The target is a NinX family phage protein from Chromobacterium haemolyticum.

Target sequence: MEMNGIETPTLTGAALDYAVAVASGQKNPQPGLDGGCVVSHGHTLHRFCPSTEWAHGGPLLDKFAVSVTPLSDAQWRAEEFITHETALGDEYLVATMRCIVMAELGQIVKVPEQLCRRDST

Starting nanobody, numbered sequentially along its chain: EVQLVESGGGLVQAGGFLRLSCELRGSTFGDSIFAWFRQAPGKEREFVAGMSWSTRYAEFVKGRFTISRDNAKSTVYLQMSSLKPEDTAIYFCARRRPYTEDSPGRSEVYWGRGTQVTVSS

A model of the two together, with the target as the first chain:
Amino acid sequence: MEMNGIETPTLTGAALDYAVAVASGQKNPQPGLDGGCVVSHGHTLHRFCPSTEWAHGGPLLDKFAVSVTPLSDAQWRAEEFITHETALGDEYLVATMRCIVMAELGQIVKVPEQLCRRDST
Amino acid sequence: EVQLVESGGGLVQAGGFLRLSCELRGSTFGDSIFAWFRQAPGKEREFVAGMSWSTRYAEFVKGRFTISRDNAKSTVYLQMSSLKPEDTAIYFCARRRPYTEDSPGRSEVYWGRGTQVTVSS
């Protein structure tokens, strides 16, 4: 599986969801057939969308000590309590998930090539 | 079992310097996330410096302190210079392992017992 190095502050969509899966210790994160991120739950694979689905992202908010501050109508700043790592995003969950990834994995993360494609398909 | 042992505190005159040490015992040093916090009498514990993939500092540090690590010695340092009476506090080392699904509760943080720093005017 070919991996691309992606700057954490630029992660969005399935690439961000994959990075969050790695950062949060989800089992067997990988590209799904539809181009999204999937993880193992028991013996089945489930779509994992913490950056856009509150049902997926909410449990992570409970697990990580991240504060989130609105900077404007279209920008949020997240900060991790222990390291004071920060991230920005145009949505609450995007800023939060980037912050988790920044704190756990750092400035650059490896993401499967299949999850990095946007407009070419 | 898992212990954080701080040392290096003491009494120093304003403008002086100290190096605090925090040794991790009973666990793998590797990917751990470390920070220094401090608490003055009658005040809440506050962030001083953090280390993950990079280093972060509280604004009041203003370049006077440097956090570093020595993997061979399983030790994190806080090099303090240009000390001020306002820096008088108990300094605590904090350690967090990277998150996993098996982590109990919220982000589990281990704290040392602290080392006293007293800066005389």
């Amino acid at each position: 599986m070919e991996m691309n190095g992606i700057e954490t502050p630029t992660l969005t969509g399935a690439a961000l969801d994959y990075a969050v899966a790695v950062a949060s210790g989800q089992k067997n994160p990988q590209p799904g057939l539809d181009g999204g991120c999937v993880v193992s739950h028991g013996h089945t694979l489930h779509r994992f969308c913490p950056s856009t689905e509150w049902a997926h992202g909410g449990p992570l908010l409970d697990k990580f000590a991240v504060s989130v501050t609105p900077l404007s109508d279209a920008q949020w700043r997240a900060e991790e309590f222990i390291t004071h790592e920060t991230a920005l995003g145009d949505e609450y969950l995007v800023a939060t998930m980037r912050c988790i990834v920044m704190a756990e994995l750092g400035q650059i993360v490896k993401v499967p090539e299949q999850l990095c494609r946007r407009d070419s398909t | 079992e898992v212990q954080l042992v701080e040392s290096g505190g003491g009494l120093v005159q304003a403008g002086g310097f100290l190096r605090l040490s925090c040794e991790l015992r009973g666990s793998t040093f590797g990917d751990s996330i470390f920070a220094w916090f401090r608490q003055a009498p009658g005040k809440e514990r506050e962030f001083v410096a953090g280390m993950s993939w990079s280093t972060r500092y509280a604004e009041f540090v203003k370049g006077r302190f440097t956090i570093s690590r020595d993997n061979a010695k399983s030790t994190v340092y806080l090099q303090m210079s240009s000390l001020k009476p306002e820096d008088t506090a108990i300094y605590f080392c904090a350690r967090r392992r990277p998150y996993t699904e098996d982590s109990p509760g919220r982000s589990e943080v281990y704290w040392g017992r602290g080392t006293q720093v007293t800066v005389s005017s």

All the structures and binding outcomes here are computed, and none has been measured.

## Mutant 1: R96Y

The binder's Arg96, in CDR3, forms salt bridges with the target's Glu80 and Glu104. Replacing it with tyrosine brings a large predicted loss, and the starting design stays.

The mutant has no reliable modelled pose. A neutral ring cannot balance the charge of those glutamates, which probably explains the loss.

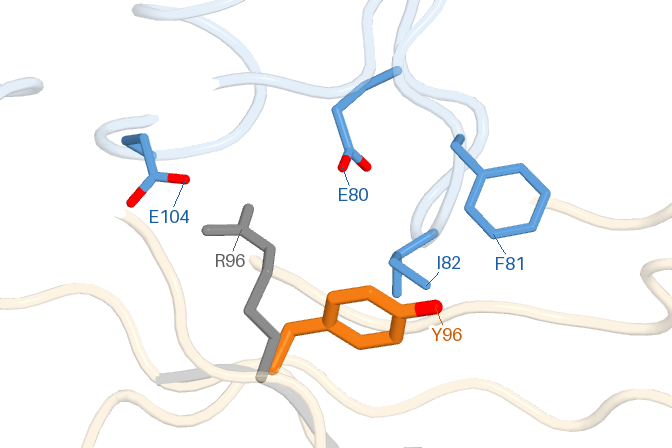
R96Y overlaid on the earlier pose near target Glu80, Phe81, Ile82 and Glu104, with the old side chain gray, the new one orange and target residues blue. Only one of the repeated predictions is pictured each time, with dashes for its possible hydrogen bonds; the text follows the consensus of the predictions, so the two can differ.

## Mutant 2: W53V and P98Y

In the binder's CDR2, Trp53 rests against the target's Gly106, while Pro98 in CDR3 only grazes target Glu104. Together, W53V and P98Y are expected to enhance affinity, and both are carried forward.

Val53 fits against target Leu105 and Gly106, Tyr98 lies against Glu104, and binder Arg96 now also touches target Ile82. Better packing may outweigh what is lost: the contacts of binder Ser52 with target Thr83 and Glu85, and the salt bridge from binder Arg106 to target Asp62. Neither substitution can be credited alone.

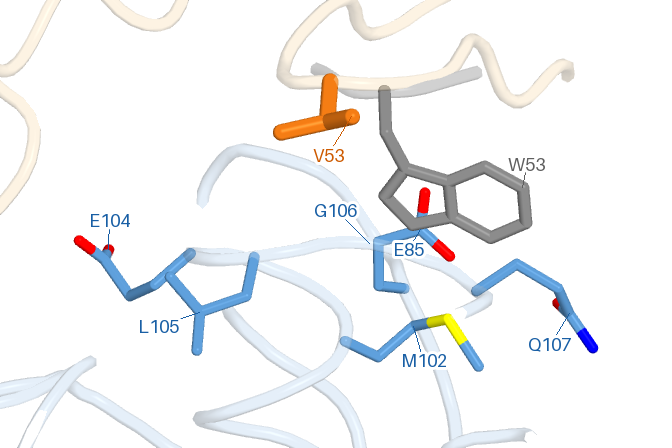
W53V with nearby target residues, including Glu104, Leu105 and Gly106.

## Mutant 3: S103W

The binder's Ser103, in CDR3, brushes the target's Lys63. With tryptophan there, predicted affinity is about the same, and the substitution is not kept.

The big ring makes hardly any contact either, suggesting that it has little to pack against. Binder Arg106 regains its salt bridge with target Asp62, without apparent benefit.

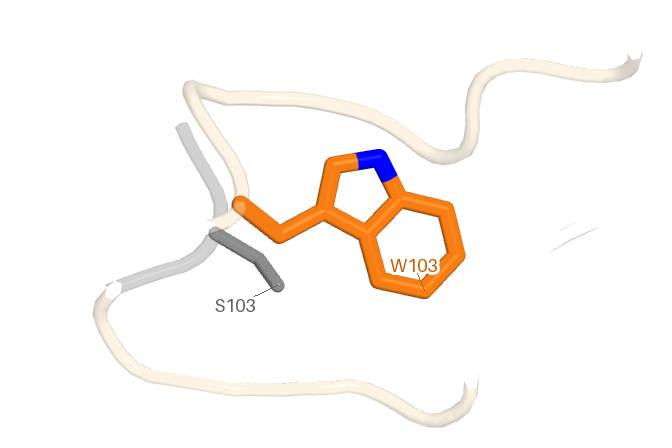
S103W, with no target residue close enough to be drawn.

## Mutant 4: I33P

Ile33, in the binder's CDR1, sits against the target's Thr83. The proline mutant is a far poorer predicted binder and is set aside.

No dependable pose emerges. Proline has a shorter reach, restricts the backbone and lacks an amide hydrogen, so it may both remove the packing and distort the loop.

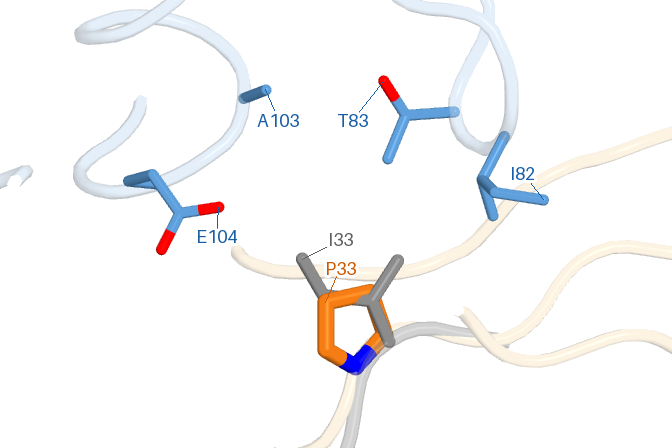
I33P overlaid on the earlier pose, near target Ile82, Thr83, Ala103 and Glu104.

## Mutant 5: R56Y

The binder's Arg56, in CDR2, lies along the target's His84 and Glu85 and hydrogen-bonds to the His84 backbone. When it becomes tyrosine, the modelled interaction gets much weaker, so arginine stays.

The mutant cannot be placed on the target with confidence. A stiff, neutral ring is probably a poor substitute for a flexible, positive hydrogen-bond donor beside a glutamate.

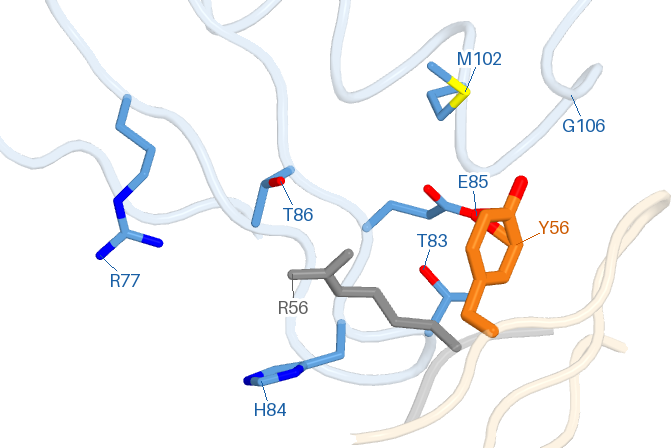
R56Y among target residues including Thr83, His84 and Glu85.

## Mutant 6: R96Y with Val53 and Tyr98 present

In the best design so far, binder Arg96 pairs with target Glu80 and Glu104 and also leans on Ile82. In this setting, R96Y is expected to reduce affinity sharply and is dropped.

Again the pose is uncertain. The packing added nearby evidently cannot make up for losing the arginine.

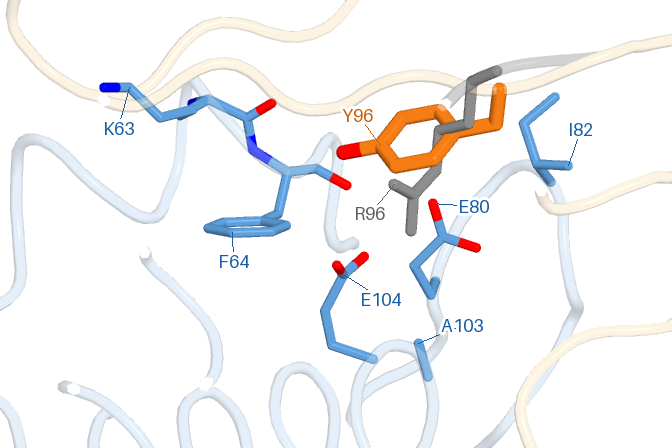
R96Y overlaid on the earlier pose, near target residues including Glu80, Ile82 and Glu104.

## Mutant 7: Y99A

Tyr99, in the binder's CDR3, contacts the target's Ser24, Lys63 and Phe64. It hydrogen-bonds to Lys63 and, through its backbone, to Glu104. Trimming it to alanine gives a predicted gain, and this becomes the best design so far.

Ala99 keeps the backbone bond and still touches target Ser24 and Phe64, while binder Arg106 recovers its salt bridge with target Asp62. The ring seems dispensable, though the contacts do not fully explain why removing it helps.

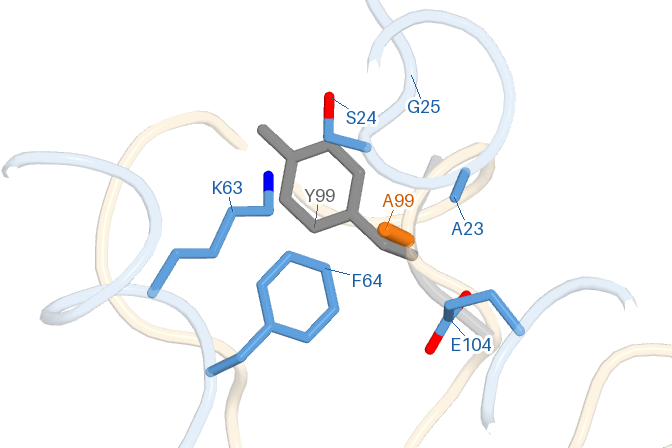
Y99A beside target residues including Ser24, Lys63, Phe64 and Glu104.

## Mutant 8: R106D

The binder's Arg106, in CDR3, is paired with the target's Asp62. Reversing its charge with aspartate makes a much poorer predicted binder, which is discarded.

Asp106 only skims target Lys63. Binder Val53 also loses touch with target Gly106, and binder Ala99 with target Phe64. Since the salt bridge has come and gone in earlier designs at no obvious cost, repulsion from Asp62 may matter more than the missing pair.

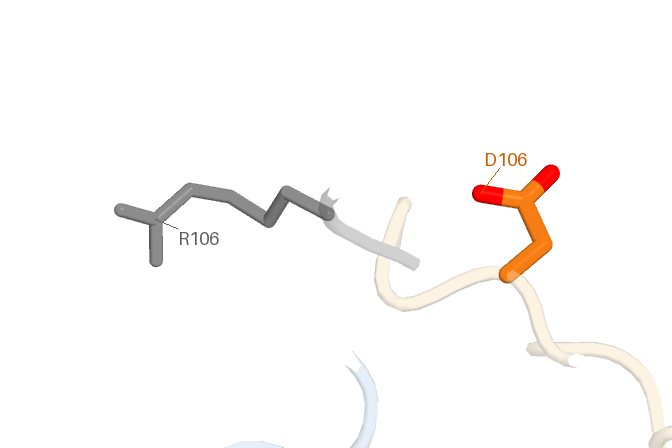
R106D with the old binder overlaid on the new pose and no target residue near enough to draw.

## Mutant 9: A99E

Binder Ala99 nestles against target Ser24 and Phe64, with its backbone bonded to Glu104. Glutamate here causes a large predicted loss, so alanine remains.

No trustworthy pose is found. Tyrosine fits at this position, so charge is a likelier cause than size: the carboxylate would sit near the target's hydrophobic Phe64 and acidic Glu104.

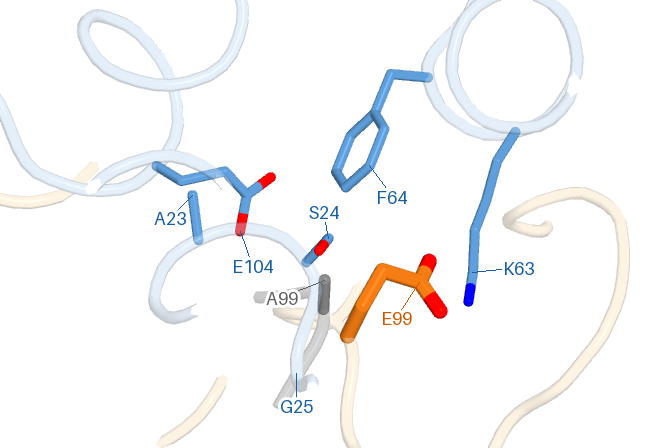
A99E near target residues including Ser24, Phe64 and Glu104.

## Mutant 10: G50S

Gly50, in the binder's CDR2, has no consistent contact with the target. With serine in its place, the modelled interaction gets much stronger, and G50S joins the best design so far.

Ser50 tucks against target Thr83 and hydrogen-bonds to its backbone. The small polar side chain probably fills a gap while giving that backbone a partner. This seems to outweigh a lost hydrogen bond from binder Ser52 to the backbone of target Ala103.

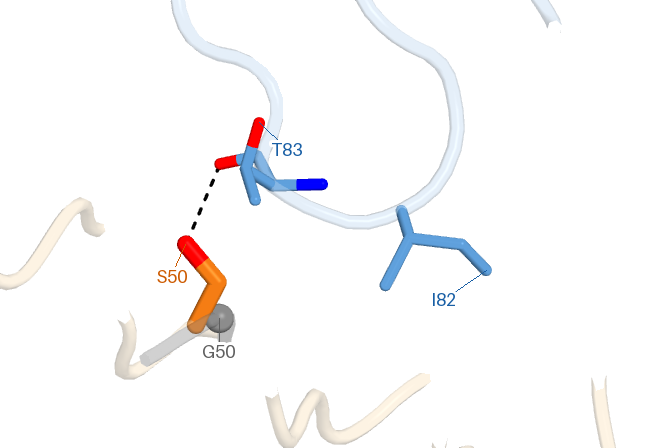
G50S beside target Ile82 and Thr83.

## Mutant 11: E101K

The binder's Glu101, in CDR3, makes no lasting contact with the target. Switching it to lysine is expected to reduce affinity greatly, and the change is left behind.

Lys101 just reaches target Gly25. Binder Arg56 gains a hydrogen bond to the backbone of target His84, while binder Phe37, in the framework, loses contact with target Ile82. These small shifts do not explain so large an effect.

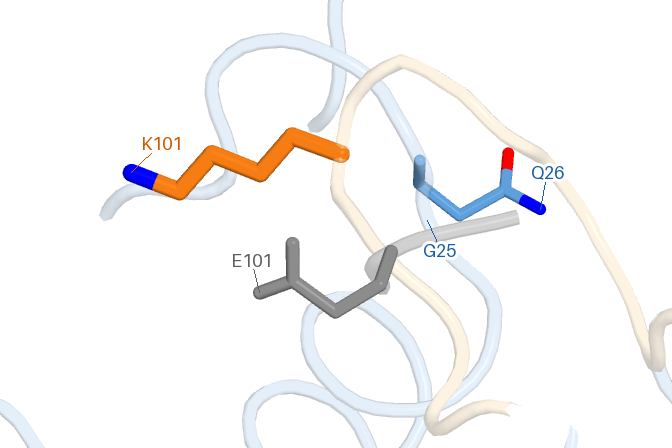
E101K near target Gly25 and Gln26, with the old binder overlaid on the new pose.

## Mutant 12: S54E and A99Y

Binder Ser54, in CDR2, hydrogen-bonds to target Glu85, and binder Ala99 touches target Ser24, Phe64 and Glu104. Combining S54E with A99Y leaves the modelled interaction essentially unchanged, and neither is adopted.

Glu54 rests against target Glu85, Gly106 and Gln107 and bonds to the Gln107 backbone. Tyr99 recovers its contacts with target Lys63, but binder Phe37 parts from target Phe81. The substitutions could each be neutral or could offset one another.

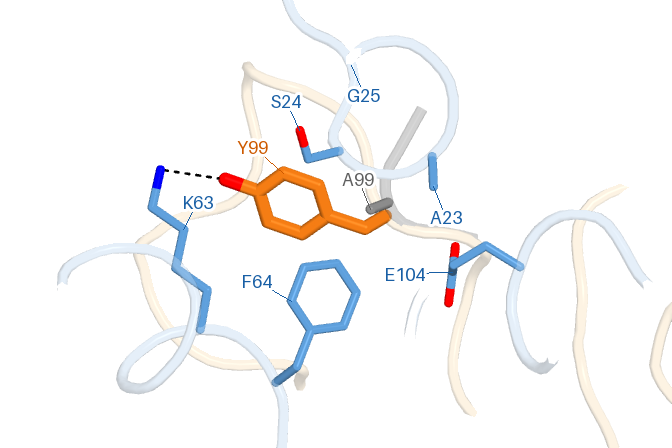
A99Y near target residues including Ser24, Lys63, Phe64 and Glu104.

## Mutant 13: S52Y

Ser52, in the binder's CDR2, lightly touches the target's Thr83, Glu85 and Ala103. Tyrosine produces a steep predicted loss and is not retained.

The model settles on no convincing pose. With target residues already so close around the serine, there is probably no room for a ring.

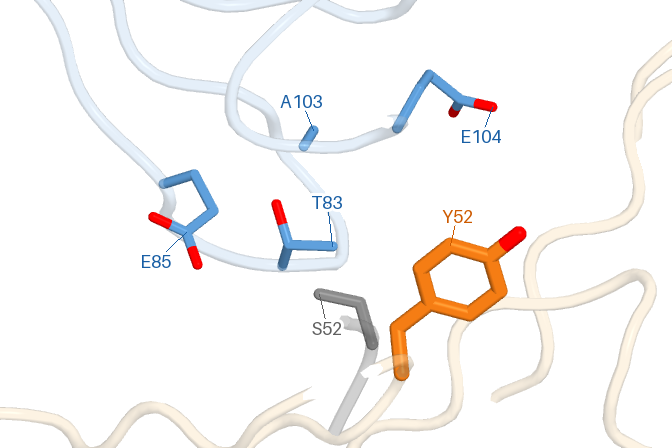
S52Y overlaid on the earlier pose, near target Thr83, Glu85, Ala103 and Glu104.

## Mutant 14: R96N

Binder Arg96 still bridges target Glu80 and Glu104 while touching Ile82. The asparagine version is a far poorer predicted binder, so Arg96 stays.

Its placement on the target is unresolved. A small amide fares as badly as a large ring, which suggests that the site needs arginine's positive charge and reach.

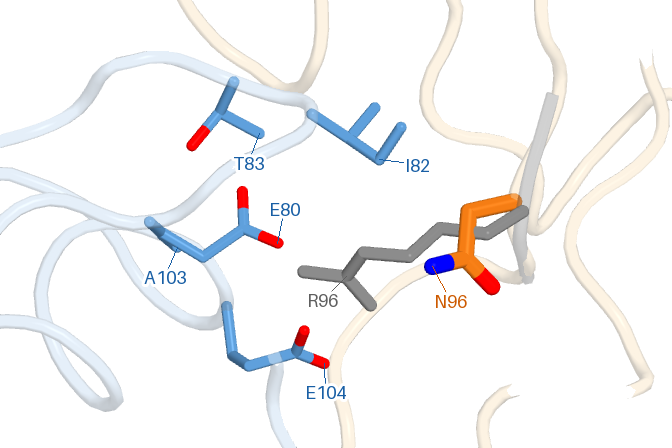
R96N overlaid on the earlier pose, near target residues including Glu80, Ile82 and Glu104.

## Mutant 15: S50G and R56H

Binder Ser50 bonds to the backbone of target Thr83, and binder Arg56 now forms a salt bridge with target Glu85. With S50G and R56H together, the modelled interaction gets far weaker, and both are rejected.

Gly50 and the shorter, mostly neutral His56 only brush this stretch of the target. Binder Phe37 loses target Ile82, although binder Ser103 gains a backbone hydrogen bond to target Lys63. Earlier mutants suggest that both positions matter, but their shares cannot be separated here.

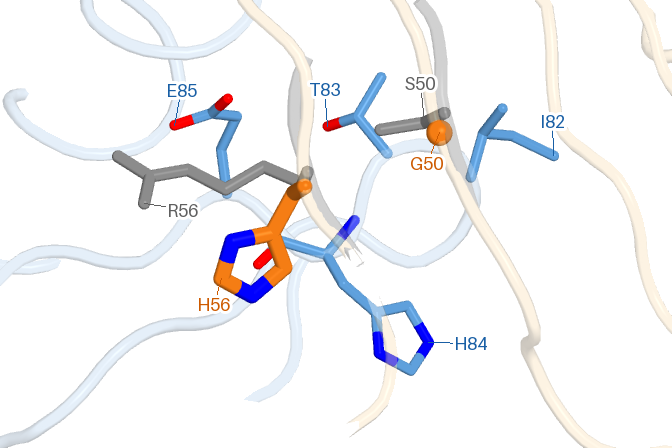
S50G and R56H beside target Ile82, Thr83, His84 and Glu85.

## Mutant 16: V53I and Y98D

Binder Val53 covers target Leu105 and Gly106, and binder Tyr98 lies against target Glu104. V53I with Y98D is expected to reduce affinity substantially, and neither goes forward.

Ile53 keeps only Leu105, and Asp98 puts a negative charge close to Glu104. Binder Ile33 and Phe37 also lose target Thr83 and Phe81, respectively. Repulsion is a plausible cause, though the isoleucine may contribute.

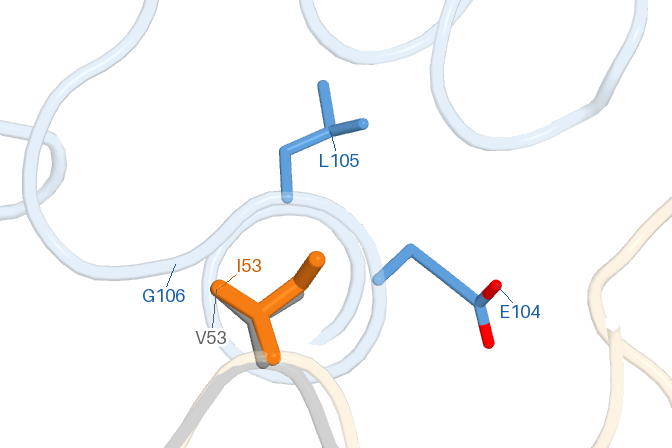
V53I beside target Glu104, Leu105 and Gly106.

## Mutant 17: T100I

Thr100, in the binder's CDR3, sits at the fringe of the target's Val22, Ala23 and Gly25. Isoleucine brings no appreciable predicted gain or loss, so threonine stays.

Ile100 settles against target Gly25, and the backbones of binder Ser103 and Gly105 hydrogen-bond to target Lys63. These peripheral contacts apparently add little.

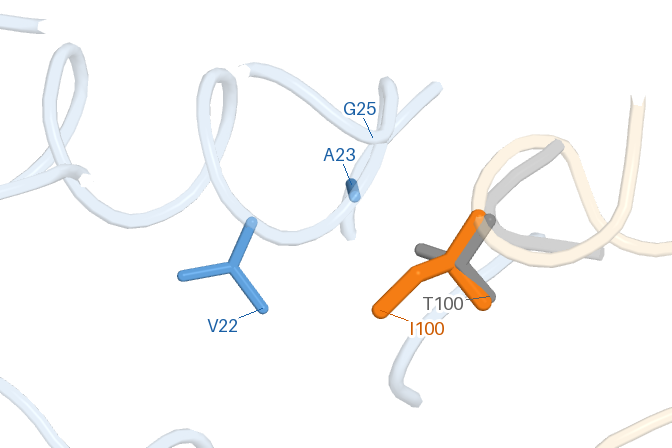
T100I near target Val22, Ala23 and Gly25.

## What the target wants

The best design overall is mutant 10, carrying G50S, W53V, P98Y and Y99A. It is a far better predicted binder than the start, with a confidently modelled interface.

Final sequence: EVQLVESGGGLVQAGGFLRLSCELRGSTFGDSIFAWFRQAPGKEREFVASMSVSTRYAEFVKGRFTISRDNAKSTVYLQMSSLKPEDTAIYFCARRRYATEDSPGRSEVYWGRGTQVTVSS

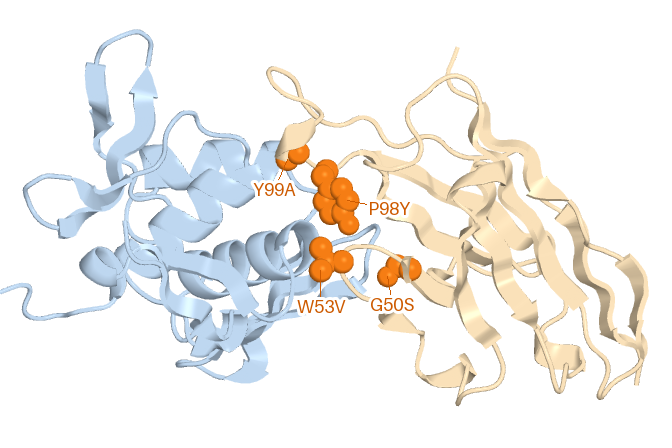
The final complex, with the target pale blue, the binder pale orange and the side chains that differ from the start as orange spheres.

The predictions favor positive side chains facing the target's acidic residues: binder Arg96 at Glu80 and Glu104, Arg56 at Glu85, and Arg106 at Asp62. They also favor close packing over the target's stretch from Phe81 to His84, supplied by binder Ile33, Ala35, Phe37, Phe47, Val109 and Trp111, although of these only Ile33 was varied.

Small side chains suit the tight spots. Binder Ser50 bonds to the backbone of target Thr83, Ser52 appears to have little spare room, and Ala99 suffices beside target Phe64. Binder Val53 and Tyr98, favored as a pair, cover the target from Glu104 to Gly106.

The predictions argue against neutral replacements for binder Arg96 or Arg56, proline at 33, a bulky ring at 52, lysine at 101, and acids at 99, 106 and probably 98. Extra bulk at binder positions 100 and 103 offers no predicted benefit.